The target is a SIS domain-containing protein from Candidatus Coproplasma.

Target sequence: MENKSKAESYIGFCLRARKITLGTGAVDCLKRGVCLIIVCSTGSQNCFSLAQKFARRHSCPLMVCHCGLGRAVNKPGCKIAAVTDFQLAKAIVGAADENFELYAGGIN

Starting antibody Fv, with each chain numbered sequentially: VH: QVQLVQSGAEVKKPGASVKVSCKASGYTFGDSAISWVRQAPGQGIEWMGWIFAETGKTNYAQKVQGRVTMTTDRSTSTAYMDLRSLRSDDTAVYYCARGHRVTKSDDEPRPNMLVWGQGTTVTVSS VL: DVVMTQSPLSLPVTLGQPASISCRSSQSVVYGDEYNFLNWFQQRPGQSPRRLIYKASNRDSGVPDRFSGSGSGTDFTLKISRVEAEDVGFYYCMQSLQHPKTFGGGTKVEIK

Co-folded model of the target and the binder:
């Protein structure tokens, strides 16, 4: 079993609490409450551009997952996720590391 | 033990190009971003961009956009930074840096830019 | 871009005495009123930079405990409690909250 970082553990809490939305289509439909966008480093350039658009739309941080986002969220092939709880998003951003890199902290 | 070993010093004329290499050892190449920074003589450090070794995806600082190309060769665990149309103010020491995933459990997160190469001096003069 | 301003630019110190370096950012580098994405690097003469402190106050592994970081928001301090000969060199702050990452201009620490 792989060691889980703090960020992965908090993502697990988001899954159990249903405070995370998975996939570009579902995330695109969110109107409010988005507190963090996470994009997988294996996503296309278009995927990365879309994640930046989502983060700007919601004025929230953007993080890059280098260790396979699909594994972290237990959904193979997932390239984008949105965390919809501020305290959990804050914990994930605070746990930024080499596998979950903060790309941009959002607008102050 | 993770190490990043860079290519040797270069002397170039204005308008030329330089390609700096950064070979990784003791670490799985491609599971983290490789950042490039530079330090002009007597100046601070300037971030130039990063490349994800796994996908080749890049993001460049706006100041060098259009003149820089970052690539990787996974078979040799080597990252490259190619800077074109050199000017005298490109004279600097160029560094590569990356994160390193610890295999043991660790309570504290370890952000990127933990491991740095030894630096490559590039001098641009007429 | 977030501008990082260090002071002093040059800091002559006596061996065994404390040293203090200031770093100010042009905008807040705190997230969630808690996490300060501010890093400190040491560059000894002829060597590459080495990270000392991340997230304002956390020492990297192997960094002596005479180094400490403090501050929040826009104002940060690196302290060396008792300067040793090996501490000579340049010190840089870096913010990693906003893209692109930006460094301060550096502070040269030297022995009187």

Every structure and every effect on binding described here is computed, not measured.

## Mutant 1

Heavy p.Ser105Gly, light p.Gly32Arg and light p.Phe37Lys together sharply decrease predicted affinity. In the starting design, the backbone of light Gly32 hydrogen-bonds to target Lys90, light Phe37 rests against target Val93 and Leu102, and heavy Ser105 only grazes target Asn3.

The mutant cannot be placed reliably on the target, so its contacts are unknown. An arginine beside target Lys90 may be repelled, and a lysine is probably a poor substitute for a ring on a hydrophobic patch, but neither effect is isolated. The starting design remains the working design.

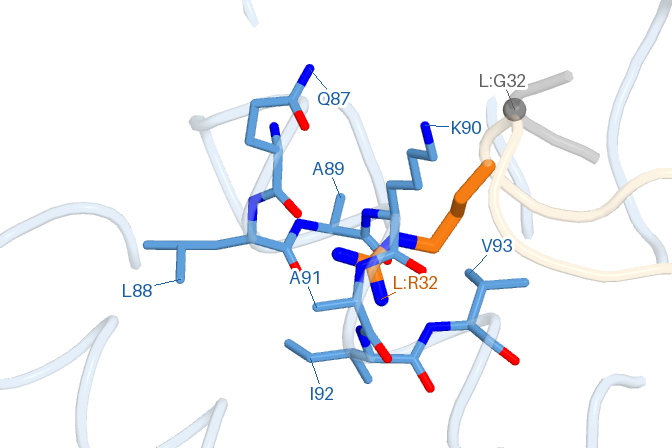
Light p.Gly32Arg is laid onto the earlier design's pose near target Lys90 and Val93, with the old side chain gray, the new one orange and target residues blue. Dashes in these pictures mark polar contacts in a single prediction; a bond that most other predictions lack is treated as absent in the text.

## Mutant 2

The combination of heavy p.Lys57Met, heavy p.Lys104Val and light p.Leu97Tyr is computed to be favorable. Heavy Lys57, in CDR-H2, only skims the target from Ser41 to Gln45, whereas methionine settles against target Ser41 and Phe48. A flexible, uncharged side chain plausibly suits that aromatic neighbor better.

In CDR-L3, light Tyr97 keeps the backbone pairing that leucine has with target Gly105, adds a hydrogen bond to the same backbone and reaches target Leu102. Heavy Val104 gives up the lysine's faint contact with target Asn3 and has no steady partner. The credit cannot be divided among the changes, and all three enter the working design.

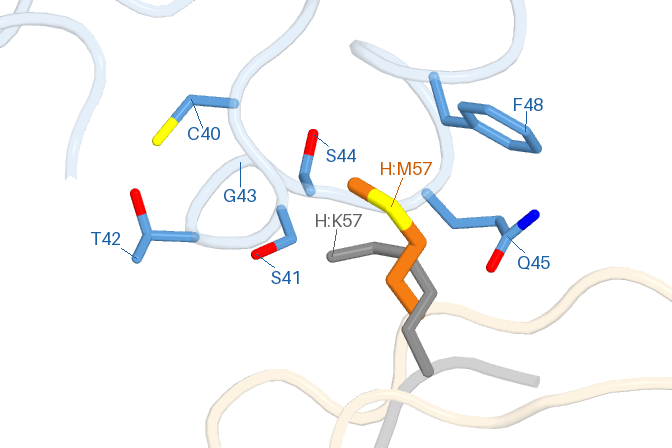
Heavy p.Lys57Met is shown with target Ser41, Gln45, Phe48 and their neighbors.

## Mutant 3

With light p.Tyr31Gln, the antibody is far less likely to bind, by the model. Light Tyr31, in CDR-L1, lies against target Pro61, Lys90 and Val93, and the glutamine mutant has no dependable bound arrangement. Proline, valine and the hydrocarbon stem of lysine offer a broad nonpolar surface, which a ring probably covers much better than a polar amide. The working design keeps tyrosine.

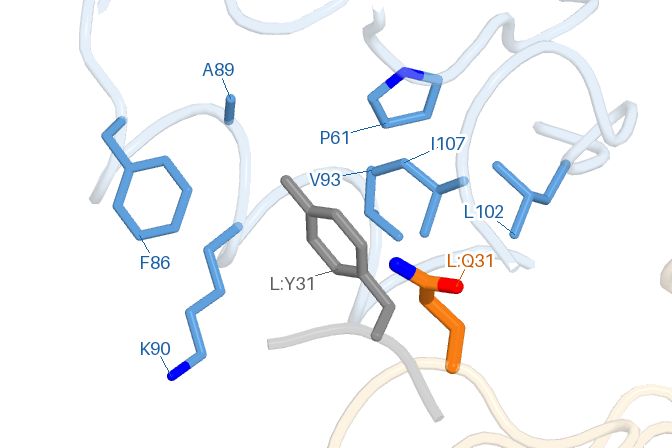
Light p.Tyr31Gln is shown among target residues including Pro61, Lys90 and Val93.

## Mutant 4

Light p.His99Leu is disfavored by the calculation. Both histidine and leucine at this CDR-L3 position touch target Tyr103, so the local contacts do not explain the loss.

Differences appear in the other chain. Heavy Met57 trades target Ser41 for Gln45, heavy Thr58 loses its backbone hydrogen bond to target Gln45, and heavy Asn59 leaves target Phe48. The flat histidine ring may help seat the antibody in a way that leucine does not. The change is dropped.

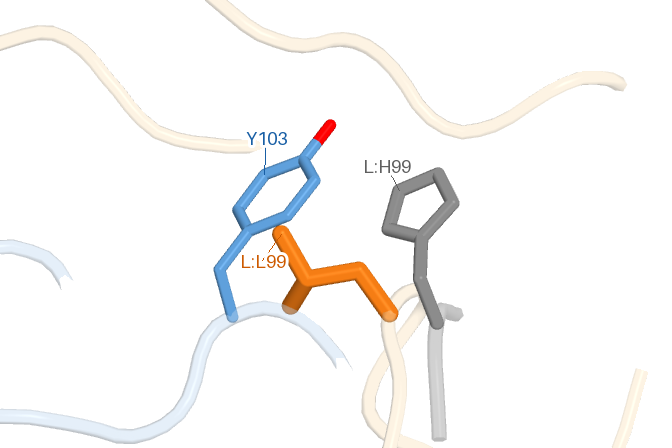
Light p.His99Leu is shown beside target Tyr103.

## Mutant 5

Heavy p.Pro111Lys, light p.Tyr35Asp and light p.Tyr97Asn are together computed to be strongly unfavorable. In the working design, light Tyr35 covers target Lys90 and Gly94, light Tyr97 engages target Leu102 and Gly105, and heavy Pro111 has no lasting target contact.

No trustworthy complex emerges for the mutant. Replacing both rings with short polar groups probably removes much of the contact surface, and losing the proline could loosen CDR-H3. The individual costs are unknown, and none of the changes is kept.

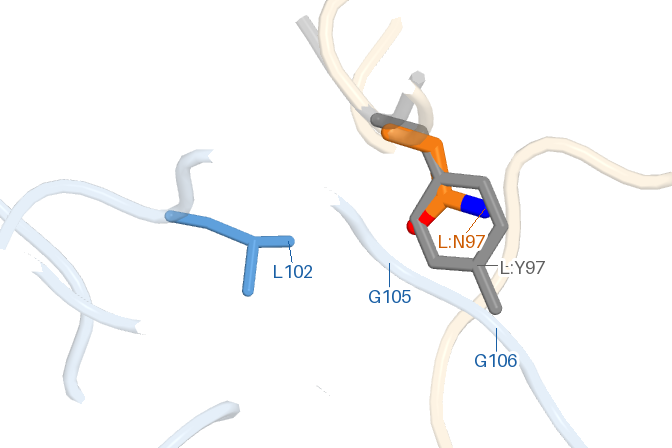
Light p.Tyr97Asn is shown with target Leu102, Gly105 and Gly106.

## Mutant 6

Heavy p.Phe52His, light p.Gly32Ala and light p.Phe37Tyr leave predicted affinity about the same. Heavy His52 retains the phenylalanine's contacts with target Ser41 and His66, reaches target Thr42 and hydrogen-bonds to the His66 backbone. Light Ala32 touches target Lys90 but lacks the glycine's backbone hydrogen bond. Light Tyr37 stays on target Val93 and Leu102 and bonds to the Val93 backbone, while losing target Ala96.

Contacts are also both gained and lost elsewhere. The effects may cancel, or each may simply be small. The working design is unchanged.

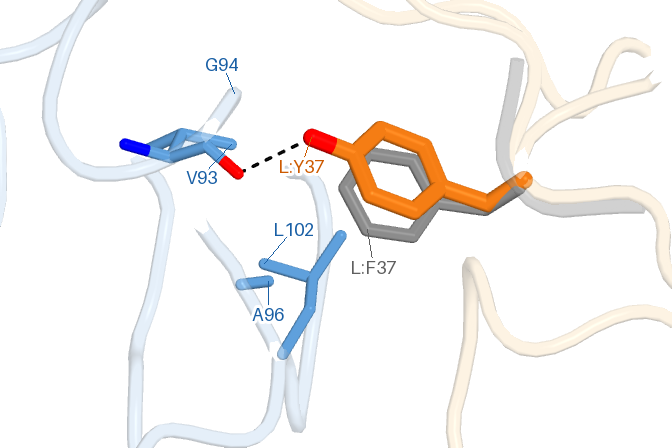
Light p.Phe37Tyr is shown with target Val93, Gly94, Ala96 and Leu102.

## Mutant 7

Heavy p.Val102Glu increases predicted affinity. At this CDR-H3 position, valine only brushes target Glu98, and glutamate only brushes target Asn3. These contacts do not account for the gain. A charged side chain may be more comfortable than valine at a site that is probably exposed, or it may shift the loop's preferred shape. Heavy Glu102 joins the working design.

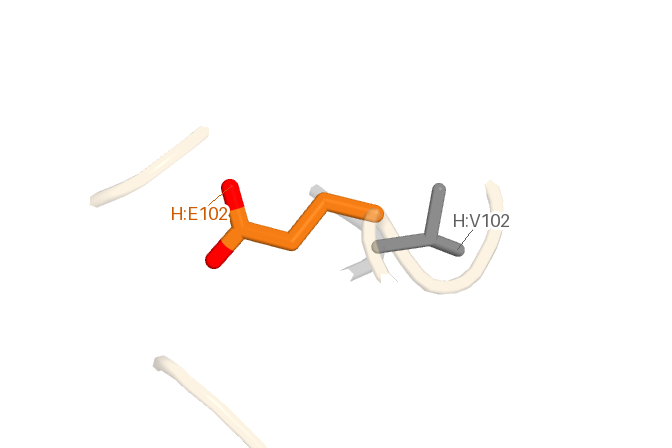
Heavy p.Val102Glu is shown with no target residue close enough to be drawn.

## Mutant 8

The set of heavy p.His100Lys, light p.Tyr31Val and light p.Tyr97His is heavily disfavored by the calculation. Heavy Lys100 preserves the histidine's backbone hydrogen bond to target Glu98. Light Val31 keeps target Val93 and picks up Gly105, but no longer reaches target Pro61 or Lys90. Light His97 holds the backbone pairing with target Gly105, while losing the additional hydrogen bond and the contact with target Leu102.

The smaller light-chain residues seem unable to span the surfaces that the tyrosines cover. That reading agrees with mutant 3, although no single change can be blamed here. All three are discarded.

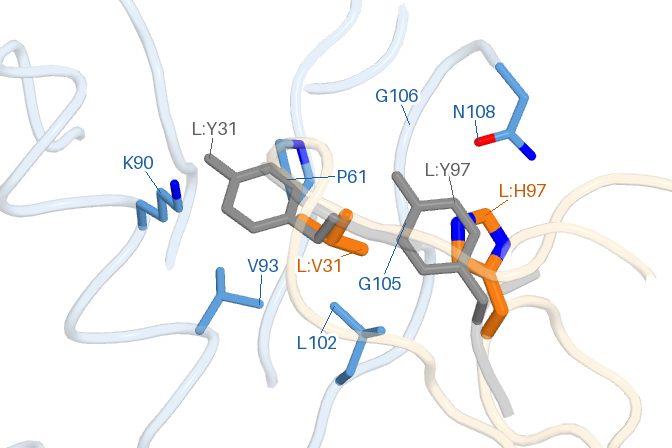
Light p.Tyr31Val and p.Tyr97His are shown with target residues including Pro61, Lys90, Val93, Leu102 and Gly105.

## Mutant 9

With light p.Ser96Glu, predicted affinity decreases. Serine and glutamate alike make only marginal contact with target Leu102, so the direct contacts offer no explanation.

Nearby, light Tyr97 gains a hydrogen bond to target Asn108, and light Gln98 exchanges its bond to the target Gly106 backbone for contact with Ala104. Heavy Trp50 loses target Val64, and heavy Asn112 loses its packing against target Glu98. The larger, charged residue may disturb how the loops fit together. The working design retains serine.

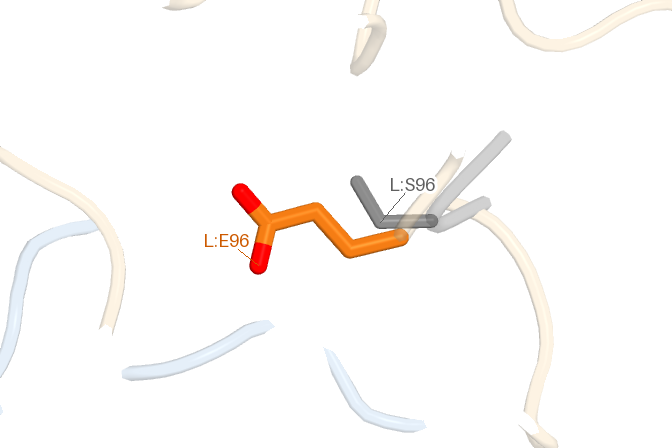
Light p.Ser96Glu is shown without target residues, as none lies near enough.

## Mutant 10

Light p.Phe37Tyr, p.Tyr97Ile and p.Lys101Arg make the antibody much less likely to bind, by the model. Before the changes, light Phe37 and Tyr97 share target Leu102, and light Lys101 forms a salt bridge with target Glu101. Afterward, the placement is too uncertain to assign contacts.

Light Tyr37 also appears in mutant 6 without a net penalty, which casts some suspicion on the other two changes. Branched isoleucine may fit poorly beside target Gly105, and arginine keeps the charge but alters its reach and shape. Neither idea is tested alone, and the working design stands.

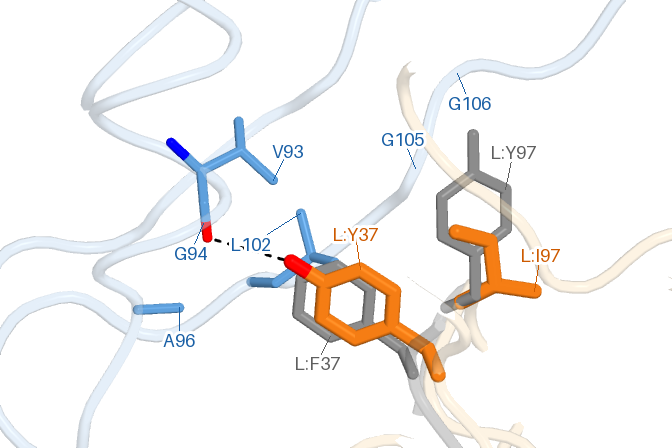
Light p.Tyr97Ile and p.Phe37Tyr are shown with target residues including Val93, Ala96, Leu102 and Gly105.

## Mutant 11

Light p.Glu34Lys is computed to be highly unfavorable. Light Glu34, in CDR-L1, lies along target Lys90 and forms a salt bridge with it. The new lysine still touches that residue, but the bridge is gone, and heavy Trp50 also loses target Val64 and His66. Turning an attractive charge pair into a repulsive one is the likeliest cause. Glutamate stays in the working design.

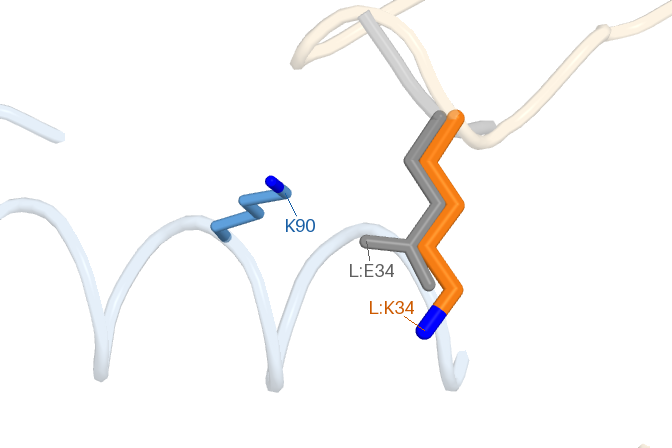
Light p.Glu34Lys is shown next to target Lys90.

## Mutant 12

Light p.Tyr31Glu brings a large decrease in predicted affinity. The ring that covers target Pro61, Lys90 and Val93 is removed, and no reliable complex is found. Glutamate could in principle pair with target Lys90, yet it fares poorly, as glutamine does. This site appears to need aromatic surface more than a complementary charge. The change is not carried forward.

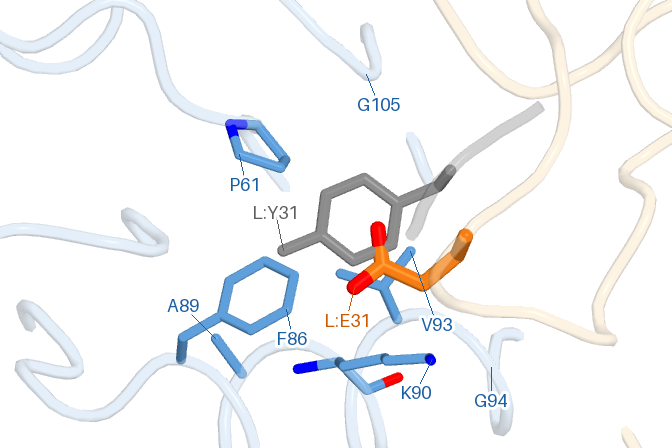
Light p.Tyr31Glu is laid onto the earlier design's pose, near target Pro61, Lys90 and Val93.

## Mutant 13

Heavy p.Phe52Asn is favored by the calculation. Phenylalanine in this CDR-H2 position leans on target Ser41 and His66 without hydrogen bonding. Asparagine stays against Ser41 and hydrogen-bonds both to it and to the His66 backbone. Heavy Trp50 now reaches target Ser41, heavy Met57 reaches target Gln45 and light Gln98 reaches target Ala104, although heavy Asn59 loses its packing against target Tyr103.

A compact amide seems to match this polar patch better than a bulky hydrophobe. Histidine in mutant 6 makes the backbone bond but not the bond to target Ser41, though its companion changes prevent a clean comparison. Heavy Asn52 enters the working design.

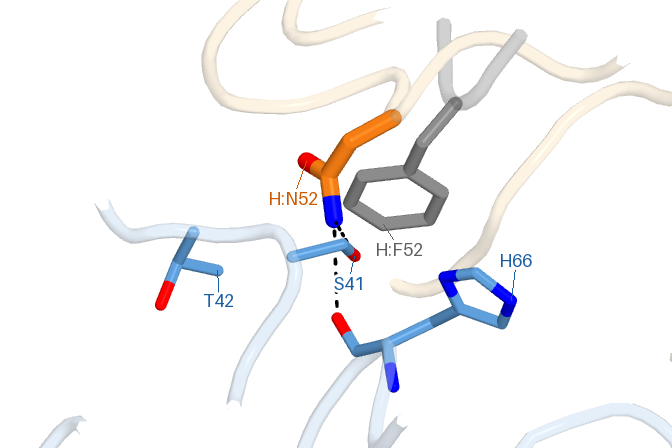
Heavy p.Phe52Asn is shown with target Ser41, Thr42 and His66.

## Mutant 14

Heavy p.Thr55Asn is computed to be roughly neutral. The CDR-H2 threonine hydrogen-bonds to the backbone of target Ser41, while asparagine bonds to the backbones of target Thr42 and Gly43. Both rest against target Thr42, which heavy Glu54 also touches in the mutant. One way of holding this target loop appears about as good as the other, and the working design keeps threonine.

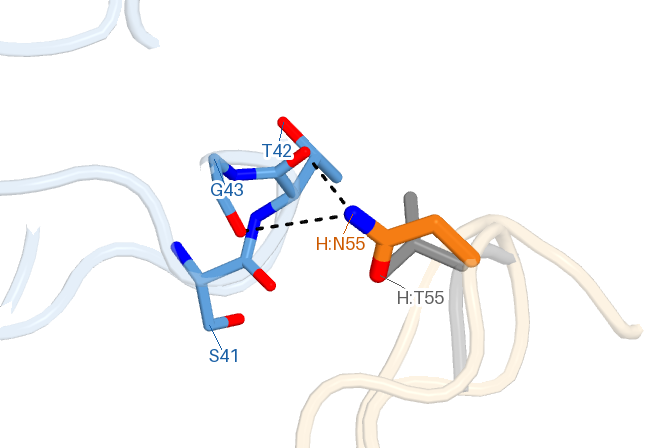
Heavy p.Thr55Asn is shown with target Ser41, Thr42 and Gly43.

## The final design

The best design overall is mutant 13, which carries heavy p.Phe52Asn, p.Lys57Met, p.Val102Glu and p.Lys104Val, together with light p.Leu97Tyr. Its predicted affinity is far higher than that of the starting design, and its interface is modelled with confidence.

Final sequence: VH: QVQLVQSGAEVKKPGASVKVSCKASGYTFGDSAISWVRQAPGQGIEWMGWINAETGMTNYAQKVQGRVTMTTDRSTSTAYMDLRSLRSDDTAVYYCARGHRETVSDDEPRPNMLVWGQGTTVTVSS VL: DVVMTQSPLSLPVTLGQPASISCRSSQSVVYGDEYNFLNWFQQRPGQSPRRLIYKASNRDSGVPDRFSGSGSGTDFTLKISRVEAEDVGFYYCMQSYQHPKTFGGGTKVEIK

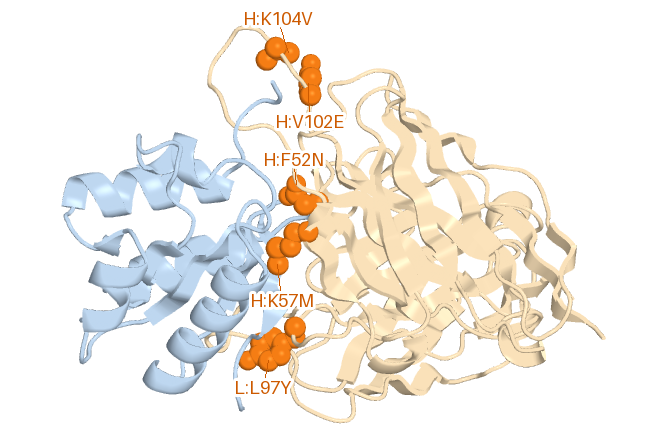
The whole final complex is shown with the target pale blue, the binder pale orange and the side chains that differ from the start as orange spheres.

## What the predictions favor

The clearest preferences lie where CDR-L1 meets the target helix carrying Lys90 and Val93. The predictions favor an aromatic ring at light position 31 and a negative charge at light 34, both supported by single changes. Rings at light 35, 37 and 97 also appear useful, covering the target from that helix across to Leu102 and Gly105, though the evidence comes from combined changes. In CDR-L3, small serine is preferred to glutamate at light 96 and histidine to leucine at light 99, while light Lys101 supplies a salt bridge to target Glu101.

Around target Ser41 and His66, the predictions favor a compact hydrogen-bonding residue at heavy 52 and accept either threonine or asparagine at heavy 55. Methionine at heavy 57, against target Phe48, belongs to a favored combination. In the final model, CDR-H3 holds the target's N-terminus along with Asp97 and Glu98, and glutamate is preferred to valine at heavy 102 for reasons the contacts leave open.

The predictions argue against replacing the light-chain rings with smaller or charged side chains, and against placing a positive charge opposite target Lys90.